The target was a carboxymuconolactone decarboxylase from Desulfovibrionaceae; the sequence used may be one domain of a longer protein. Its residues are numbered along the chain shown.

Target sequence: MFLLDTQTRETAQGTVAEIFNAIPAQIDIPVPLQLMSASPGLMERQMQTIGYFRGHDRLSPALLASIRYVVSERIGYAPCSIFNAALLRAQGMSEAEIASLSCKPSETPLDETEAALLAFVTKSMEAPESVTRADIDALIEMGWRQSDILDAATQASNMMAAAHLNRVFVRP

The binder was a nanobody of 116 residues, numbered sequentially rather than by an antibody scheme.

Starting binder sequence: QVQLVESGGGLVQPGGRLRLSCAASGFTFSKFAMQWYRQSPGTERELVAAIRSGDGSTDYGDSVKGRFTISRDNAKTTVYLEMNSLKPEDTATYYCSAVYDELLYWGRGTQVTVSS

Computed backbone of the complex, before any changes:
């Protein structure tokens, strides 16, 4: 239940209708996407950002889902945790590997460089003021670009923001 | 239209067994990983079992390992959960889910009650 007037496939017009129509008719509109339909202009810009991450050629789907999972666990947002764990499971992670993502990412199927970036993202959420140039230089030495580092941190920050908005406007 | 329809739930005595089925339609079943979850009132949904597309590898929640078995039949577009040695703690609504890419579908659930 939404505290704002949102659109549905049946009521949507303009850009919102185009976005909803791109989702197969058999799939329910995801709750966060339906919430965004209350602000079509912002929704359009956010869909472009989602598209950027879906097409990301350096941050793998597994790494991005891992970032979202770790964030959702940290903030206690169970629907997001369940969703991203289901994705990671489907991609081959065991329950033990998923449980290790927040504290021992090197014990997951993520490669060494991905695990390092996930650990950095975790640090950036828990202690942002403790991040130093040395942290950045270490990731660059491993082959990450500055844009990859910002993108990974942005994925985490965007998830925190989305979870907050869901708690504000969506009721069970 | 995507549908996941669970069946096979019911009332069973402790130590008994049940077989749940989830009939799927409206999507390319063989591409989707299939998962069973359960939820008791006042709790969050928890994983019971998962079976991947492709290699068919499986994973289980700790509380059901060795007692439950997930399987799938791609020709019948159905996923199964064989539940043995049932305990009162297994009482819950059991949900089937299907996962591919960033698509996640849920069934409506079937009730399992383990009681004397």

The site on the target combined helices and loops. Its helical residues included I82, F83, A86, L87 and A90, a largely nonpolar patch, with the basic residues R54, R68 and R89 and the acidic E95 around it. Loop residues P24, Q26 and I27 lay at one side of the site, and G92 and S94 at another.

In the starting binder, CDR3 supplied much of the contact. V99 lay against target A86, L87 and A90, L104 against F83, and Y105 against I27, while D101 and E102 formed salt bridges with the target's arginines. From CDR1, Q35 hydrogen-bonded to R89 and to the backbone of A86. CDR2 and the neighbouring framework covered the region from R89 to E95.

All structures here were computed, and the changes in binding reflect how a prediction model rated each variant's interface; nothing was measured. Each design was compared with the reference, meaning the best design up to that point.

### Design 1: Y105L

The first edit replaced an aromatic CDR3 residue with a smaller aliphatic one. In the reference, Y105 rested against target I27.

The edit is predicted to improve binding, and L105 became part of the reference. The new leucine kept the contact with I27, while elsewhere Q35 lost its hydrogen bond to target R89 and A50 its contact with the same residue. The listed contacts therefore do not explain the gain.

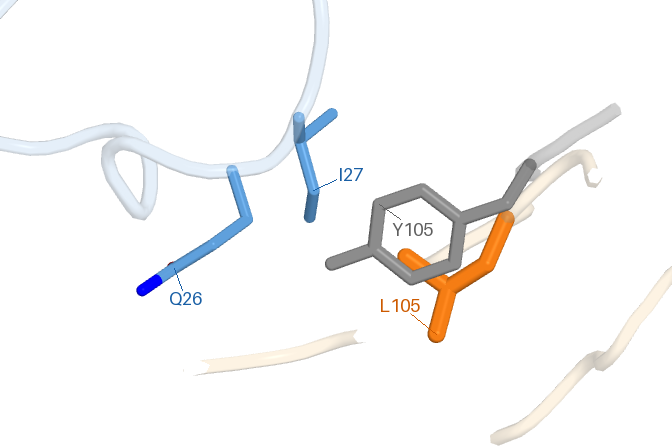
Y105L in close-up, with the old side chain in gray, the new one in orange and target residues Q26 and I27 in blue. Each close-up shows one of several predicted models, with close polar atoms joined by dashes; some don't hold up in repeat predictions, and the text doesn't count them.

### Design 2: V99M, D101I

Both edits fell in CDR3. V99 sat against target A86, L87 and A90, and D101 formed a salt bridge with R54. The edits put a longer nonpolar side chain at 99 and removed the charge at 101.

Together they are predicted to impair binding severely, and the reference was kept. The model did not settle on a trustworthy bound arrangement, so no new contacts can be read. Loss of the acidic partner for R54 may have contributed, but the pair does not show which edit did the harm.

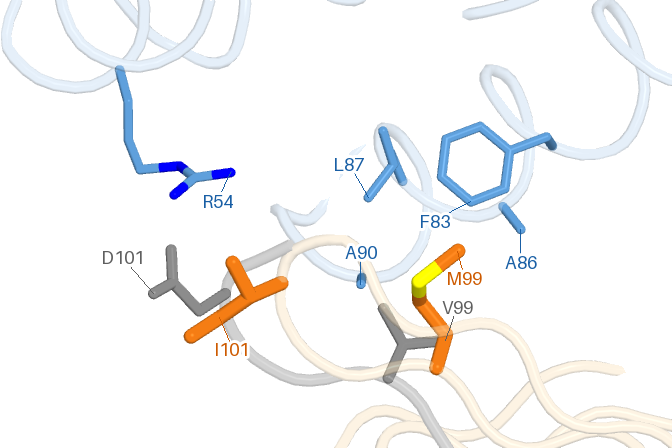
V99M and D101I, drawn with target residues R54, F83, A86, L87 and A90.

### Design 3: V99T, L104M

V99 was edited again, this time to a side chain of similar size but greater polarity. L104, which lay against target F83, became the more flexible methionine.

Binding is predicted to be much impaired, so the reference stood. Again the bound arrangement was too uncertain to interpret. A plausible inference is that threonine's hydroxyl suits the nonpolar surface of A86, L87 and A90 poorly, although the contribution of L104M cannot be separated.

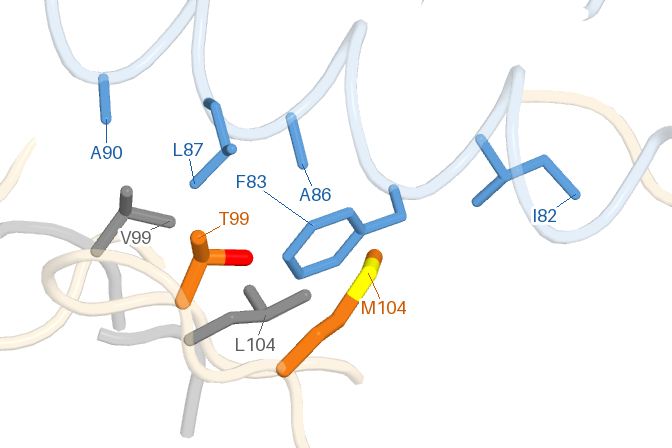
V99T and L104M beside target residues I82, F83, A86, L87 and A90.

### Design 4: D101E, L103F

The D101E edit preserved the negative charge on a longer side chain; D101 had been paired with target R54. L103F enlarged a residue that touched target I27.

This design is predicted to impair binding, and the reference did not change. F103 reached I23, I27 and P30, and Y100 gained contact with P24, yet E101 made no lasting contact with the target. E102 also lost its salt bridge with R68, and Q35 exchanged its hydrogen bond to the A86 backbone for one to R89. The weakened charge pairing may have outweighed the added nonpolar contact.

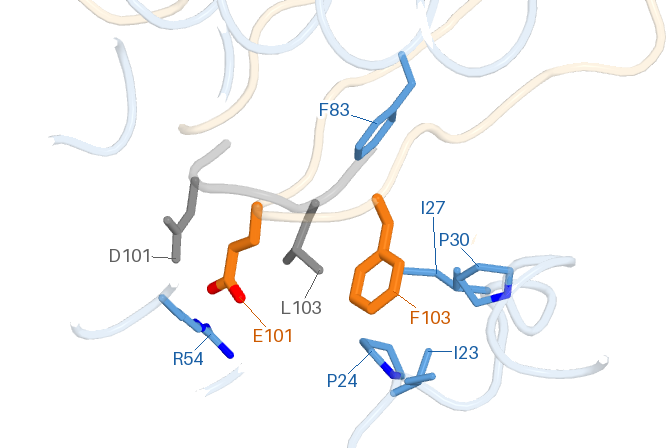
D101E and L103F, with target residues I23, P24, I27, P30, R54 and F83.

### Design 5: Y100R, L105Y

Y100 had no lasting contact with the target in the reference, and the edit made it basic. L105, which touched target I27, was returned to tyrosine.

The pair is predicted to impair binding, leaving the reference as it was. R100 still found no stable partner, Y105 met I27 much as the leucine had, and L104 gained contact with A86. Nothing in these contacts accounts for the decline.

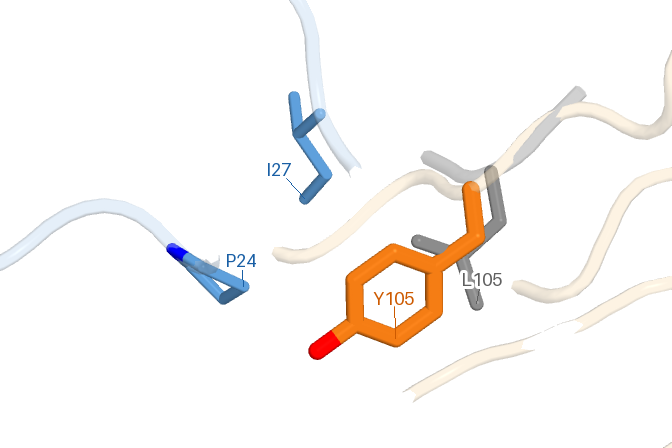
L105Y, from the design that also carried Y100R, near target residues P24 and I27.

### Design 6: V99I, D101R

V99I lengthened the aliphatic side chain lying over target A86, L87 and A90. D101R reversed the charge of the residue paired with target R54.

The outcome was a predicted impairment of binding, and the reference was retained. I99 kept A86 and L87 but lost A90, while R101 only brushed L87. Q35 gave up both its packing against A86 and its hydrogen bond to that residue's backbone, gaining one to R89 instead, and E102 lost R68. Placing a positive charge where an acid had faced R54 is a likely part of the problem, though V99I may also have mattered.

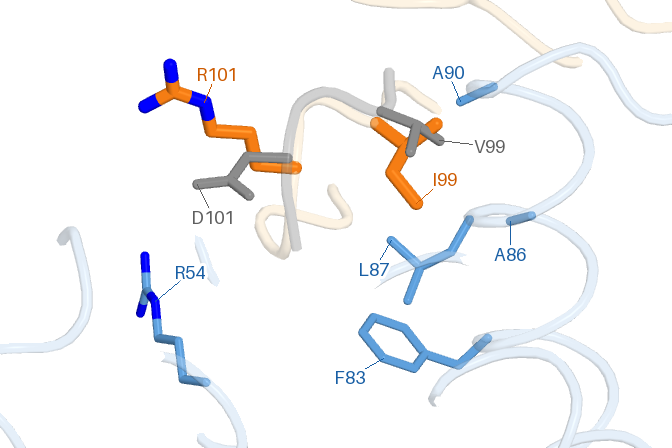
V99I and D101R, drawn with target residues R54, F83, A86, L87 and A90.

### Design 7: E102I

This single edit replaced an acidic residue with a nonpolar one. E102 had formed salt bridges with two target residues, R54 and R68.

E102I is predicted to impair binding severely, and the reference was kept. I102 rested against R54 but had no charge to offer either arginine. Because nothing else was edited, the loss can be assigned to this position, most likely to the missing salt bridges.

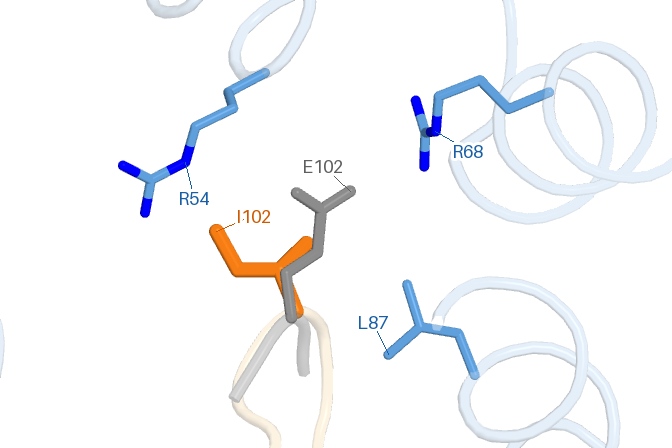
E102I, with target residues R54, R68 and L87.

### Design 8: L104I, L105A

L104I exchanged one aliphatic side chain for another of equal size but different shape, at a position touching target F83. L105A trimmed the residue resting against I27.

Predicted binding was about unchanged, so the edits were not carried forward. I104 touched both F83 and L87, while A105 made only slight contact with I27. V2, in the binder's framework, newly met I27. The added nonpolar contacts may have offset the smaller side chain at 105.

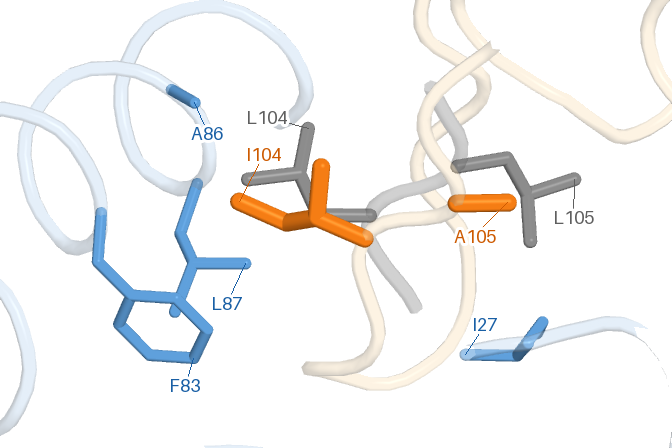
L104I and L105A near target residues I27, F83, A86 and L87.

### Design 9: L103P, L104I

L103 and L104 were neighbouring CDR3 leucines, touching target I27 and F83 respectively. The edits introduced proline at 103 and isoleucine at 104.

The two are predicted to impair binding severely, and the reference remained in place. No reliable set of contacts emerged. Since L104I had been tolerated alongside L105A, L103P is the likelier source of trouble, but it was not tested alone.

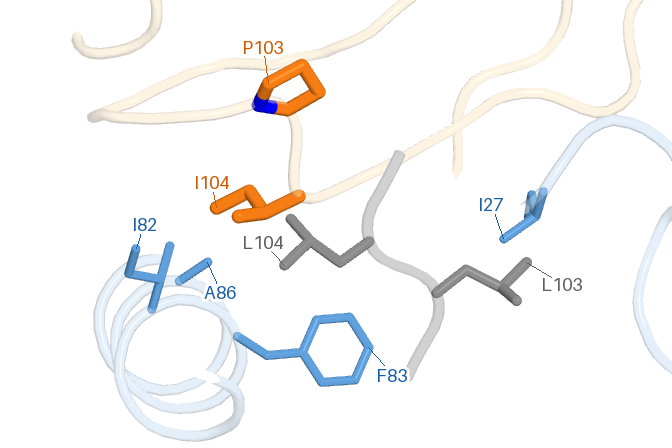
L103P and L104I beside target residues I27, I82, F83 and A86.

### Design 10: R52V, L105Y

In CDR2, R52 hydrogen-bonded to the backbones of target R89 and M93 and lay against G92; R52V replaced it with a small nonpolar residue. In CDR3, L105, touching target I27, again became tyrosine.

The combination is predicted to improve binding, and V52 and Y105 entered the reference. V52 had only light contact with R89, A90 and G92, while Y105 reached P24, Q26 and I27. L104 gained A86, and D59 lost its packing against E95. The broader contact of the large aromatic ring may have helped, but the separate effects of R52V and L105Y remain unknown.

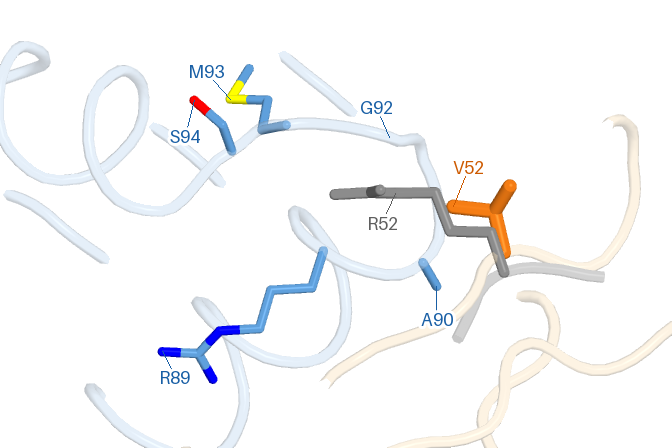
R52V, from the design that also carried L105Y, with target residues R89, A90, G92, M93 and S94.

### Design 11: L47Y, V52Y

Both edits introduced bulky aromatic residues. L47, in the framework, lay against target R89 and E95, and V52 lightly touched R89, A90 and G92.

Binding is predicted to suffer greatly, and the reference was unchanged. The model gave no dependable placement of the binder. Two large side chains may have been too much for this part of the interface, but the result does not divide the blame between them.

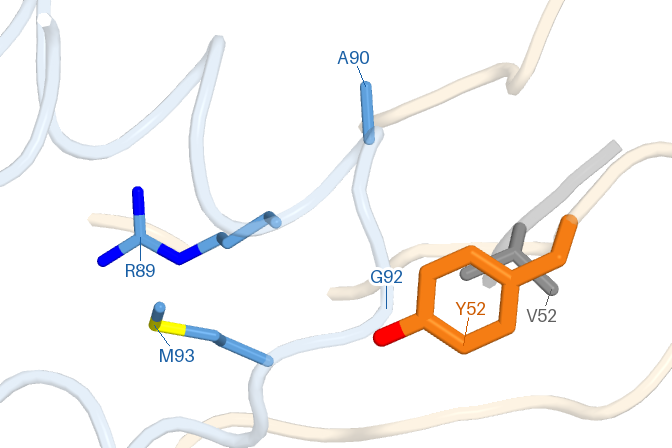
V52Y, from the design that also carried L47Y, near target residues R89, A90, G92 and M93.

### Design 12: F32W, L47I

F32, in CDR1, had no lasting contact with the target and was edited to a larger aromatic residue. L47, against target R89 and E95, became the similarly sized isoleucine.

Together the edits are predicted to improve binding, so W32 and I47 joined the reference. W32 still made no stable contact, and I47 retained both of L47's. The backbone of V2 gained a hydrogen bond to Q26, while the V2 side chain no longer packed there. These modest changes do not clearly explain the gain or identify which edit produced it.

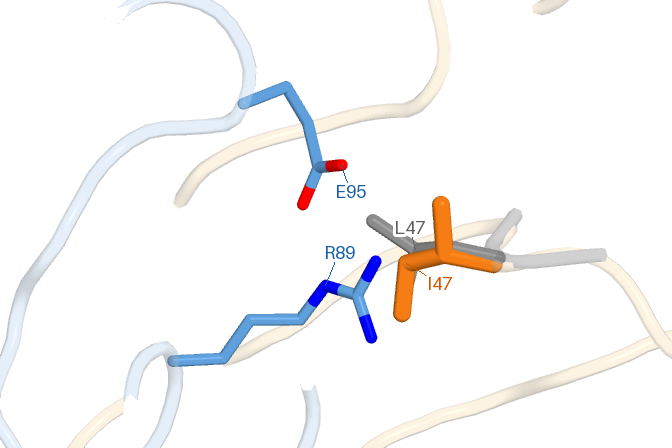
L47I, from the design that also carried F32W, with target residues R89 and E95.

### Design 13: I47T, V99Q

Each edit put a polar side chain in place of an aliphatic one. I47 rested against target R89 and E95, and V99 against A86, L87 and A90.

The pair is predicted to impair binding severely, and the reference was kept. Its bound arrangement could not be trusted. Glutamine's polarity probably suited the nonpolar patch beneath position 99 poorly, though I47T may have contributed.

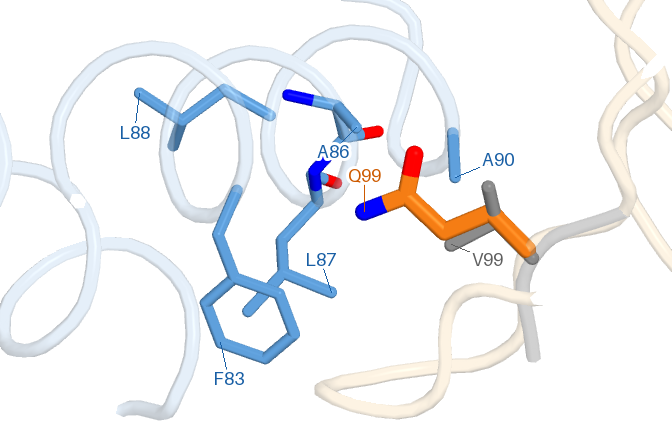
V99Q, from the design that also carried I47T, laid onto the earlier design's pose near target residues F83, A86, L87, L88 and A90.

### Design 14: A50K, V52N

A50 was a small CDR2 residue against target R89, and the edit made it long and basic. V52, lightly touching R89, A90 and G92, became polar asparagine.

A large impairment of binding is predicted, and the reference did not move. No contacts could be assigned with confidence. Lysine would bring a second positive charge towards R89, a plausible source of repulsion, but the effect of V52N was not isolated.

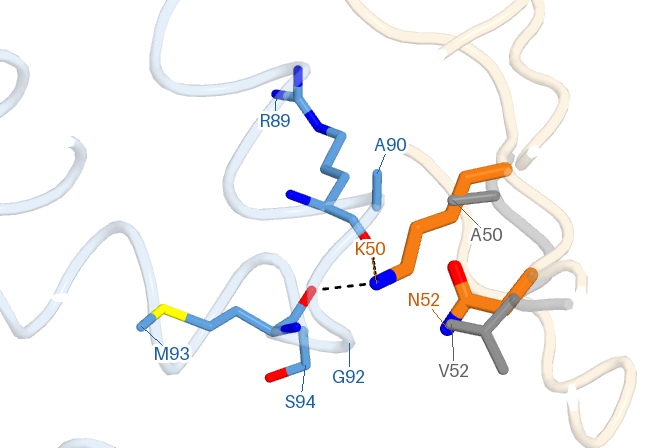
A50K and V52N, drawn with target residues R89, A90, G92, M93 and S94.

### Design 15: V52I, Y105G

V52I slightly enlarged the aliphatic residue near target R89, A90 and G92. Y105G removed the side chain that covered P24, Q26 and I27.

The design is predicted to impair binding, and the reference stayed in place. I52 settled against A90, but G105 only grazed I27. Losing the tyrosine's contacts with P24 and Q26 is the likelier reason, although V52I cannot be excluded.

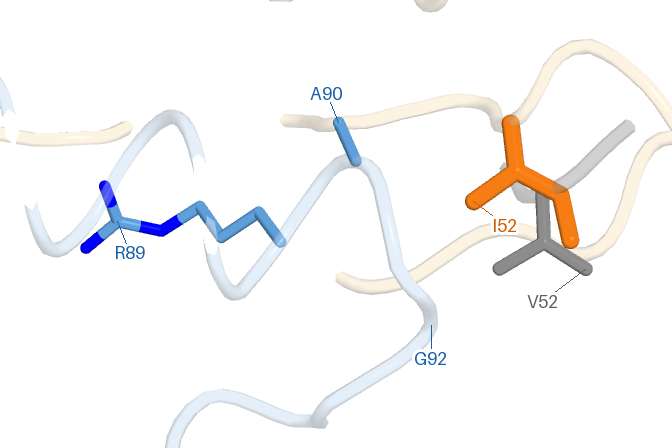
V52I, from the design that also carried Y105G, beside target residues R89, A90 and G92.

### Design 16: V52Y, D101W

V52Y returned a large aromatic ring to the position near target R89, A90 and G92. D101, by now only lightly touching target R54 and L87, became a bulky, uncharged tryptophan.

The two are predicted to impair binding severely, and the reference was kept. Once more, the model offered no reliable bound arrangement. Excess bulk is a reasonable suspicion, but neither edit was tested alone.

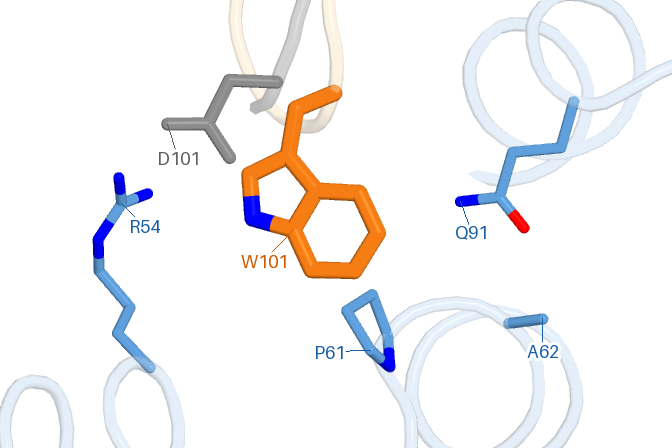
D101W, from the design that also carried V52Y, laid onto the earlier design's pose near target residues R54, P61, A62 and Q91.

### What this target wants from a binder

The best design overall was design 12. It differed from the starting binder by F32W, L47I and R52V, with position 105 back to its original tyrosine, and is predicted to bind far better than the start.

Final binder sequence: QVQLVESGGGLVQPGGRLRLSCAASGFTFSKWAMQWYRQSPGTEREIVAAIVSGDGSTDYGDSVKGRFTISRDNAKTTVYLEMNSLKPEDTATYYCSAVYDELLYWGRGTQVTVSS

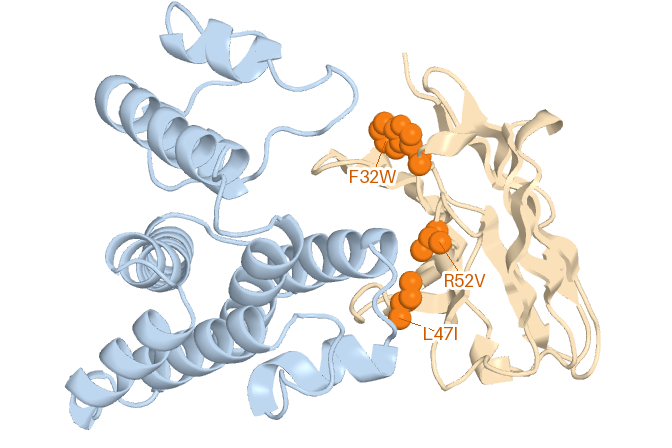
The whole final complex, with the target in pale blue, the binder in pale orange and the changed residues W32, I47 and V52 as orange spheres.

The clearest requirement was an acid at binder position 102. E102 faced target R54 and R68, and its replacement by isoleucine alone was costly. The predictions favor keeping that negative charge. D101 deserves more caution: its early salt bridge with R54 had faded to light contact by the last comparison, and every edit there came with another.

The helical patch of A86, L87 and A90 appears to favor a compact aliphatic residue at 99. Valine was retained; methionine, threonine, glutamine and isoleucine all appeared in weaker designs, always with a second edit. At 104, leucine against F83 and A86 served well, and isoleucine was tolerated in one pairing. Leucine at 103 also remained the safer choice over phenylalanine or proline.

At 105, the choice depended on context. Leucine improved the starting binder, but tyrosine belonged to the final design, where it covered P24, Q26 and I27. Near R89, the predictions favor small alanine at 50, isoleucine at 47 and valine at 52. They advise against adding positive charge at 50 or large aromatic rings at 52, with the reservation that these edits were tested only in pairs.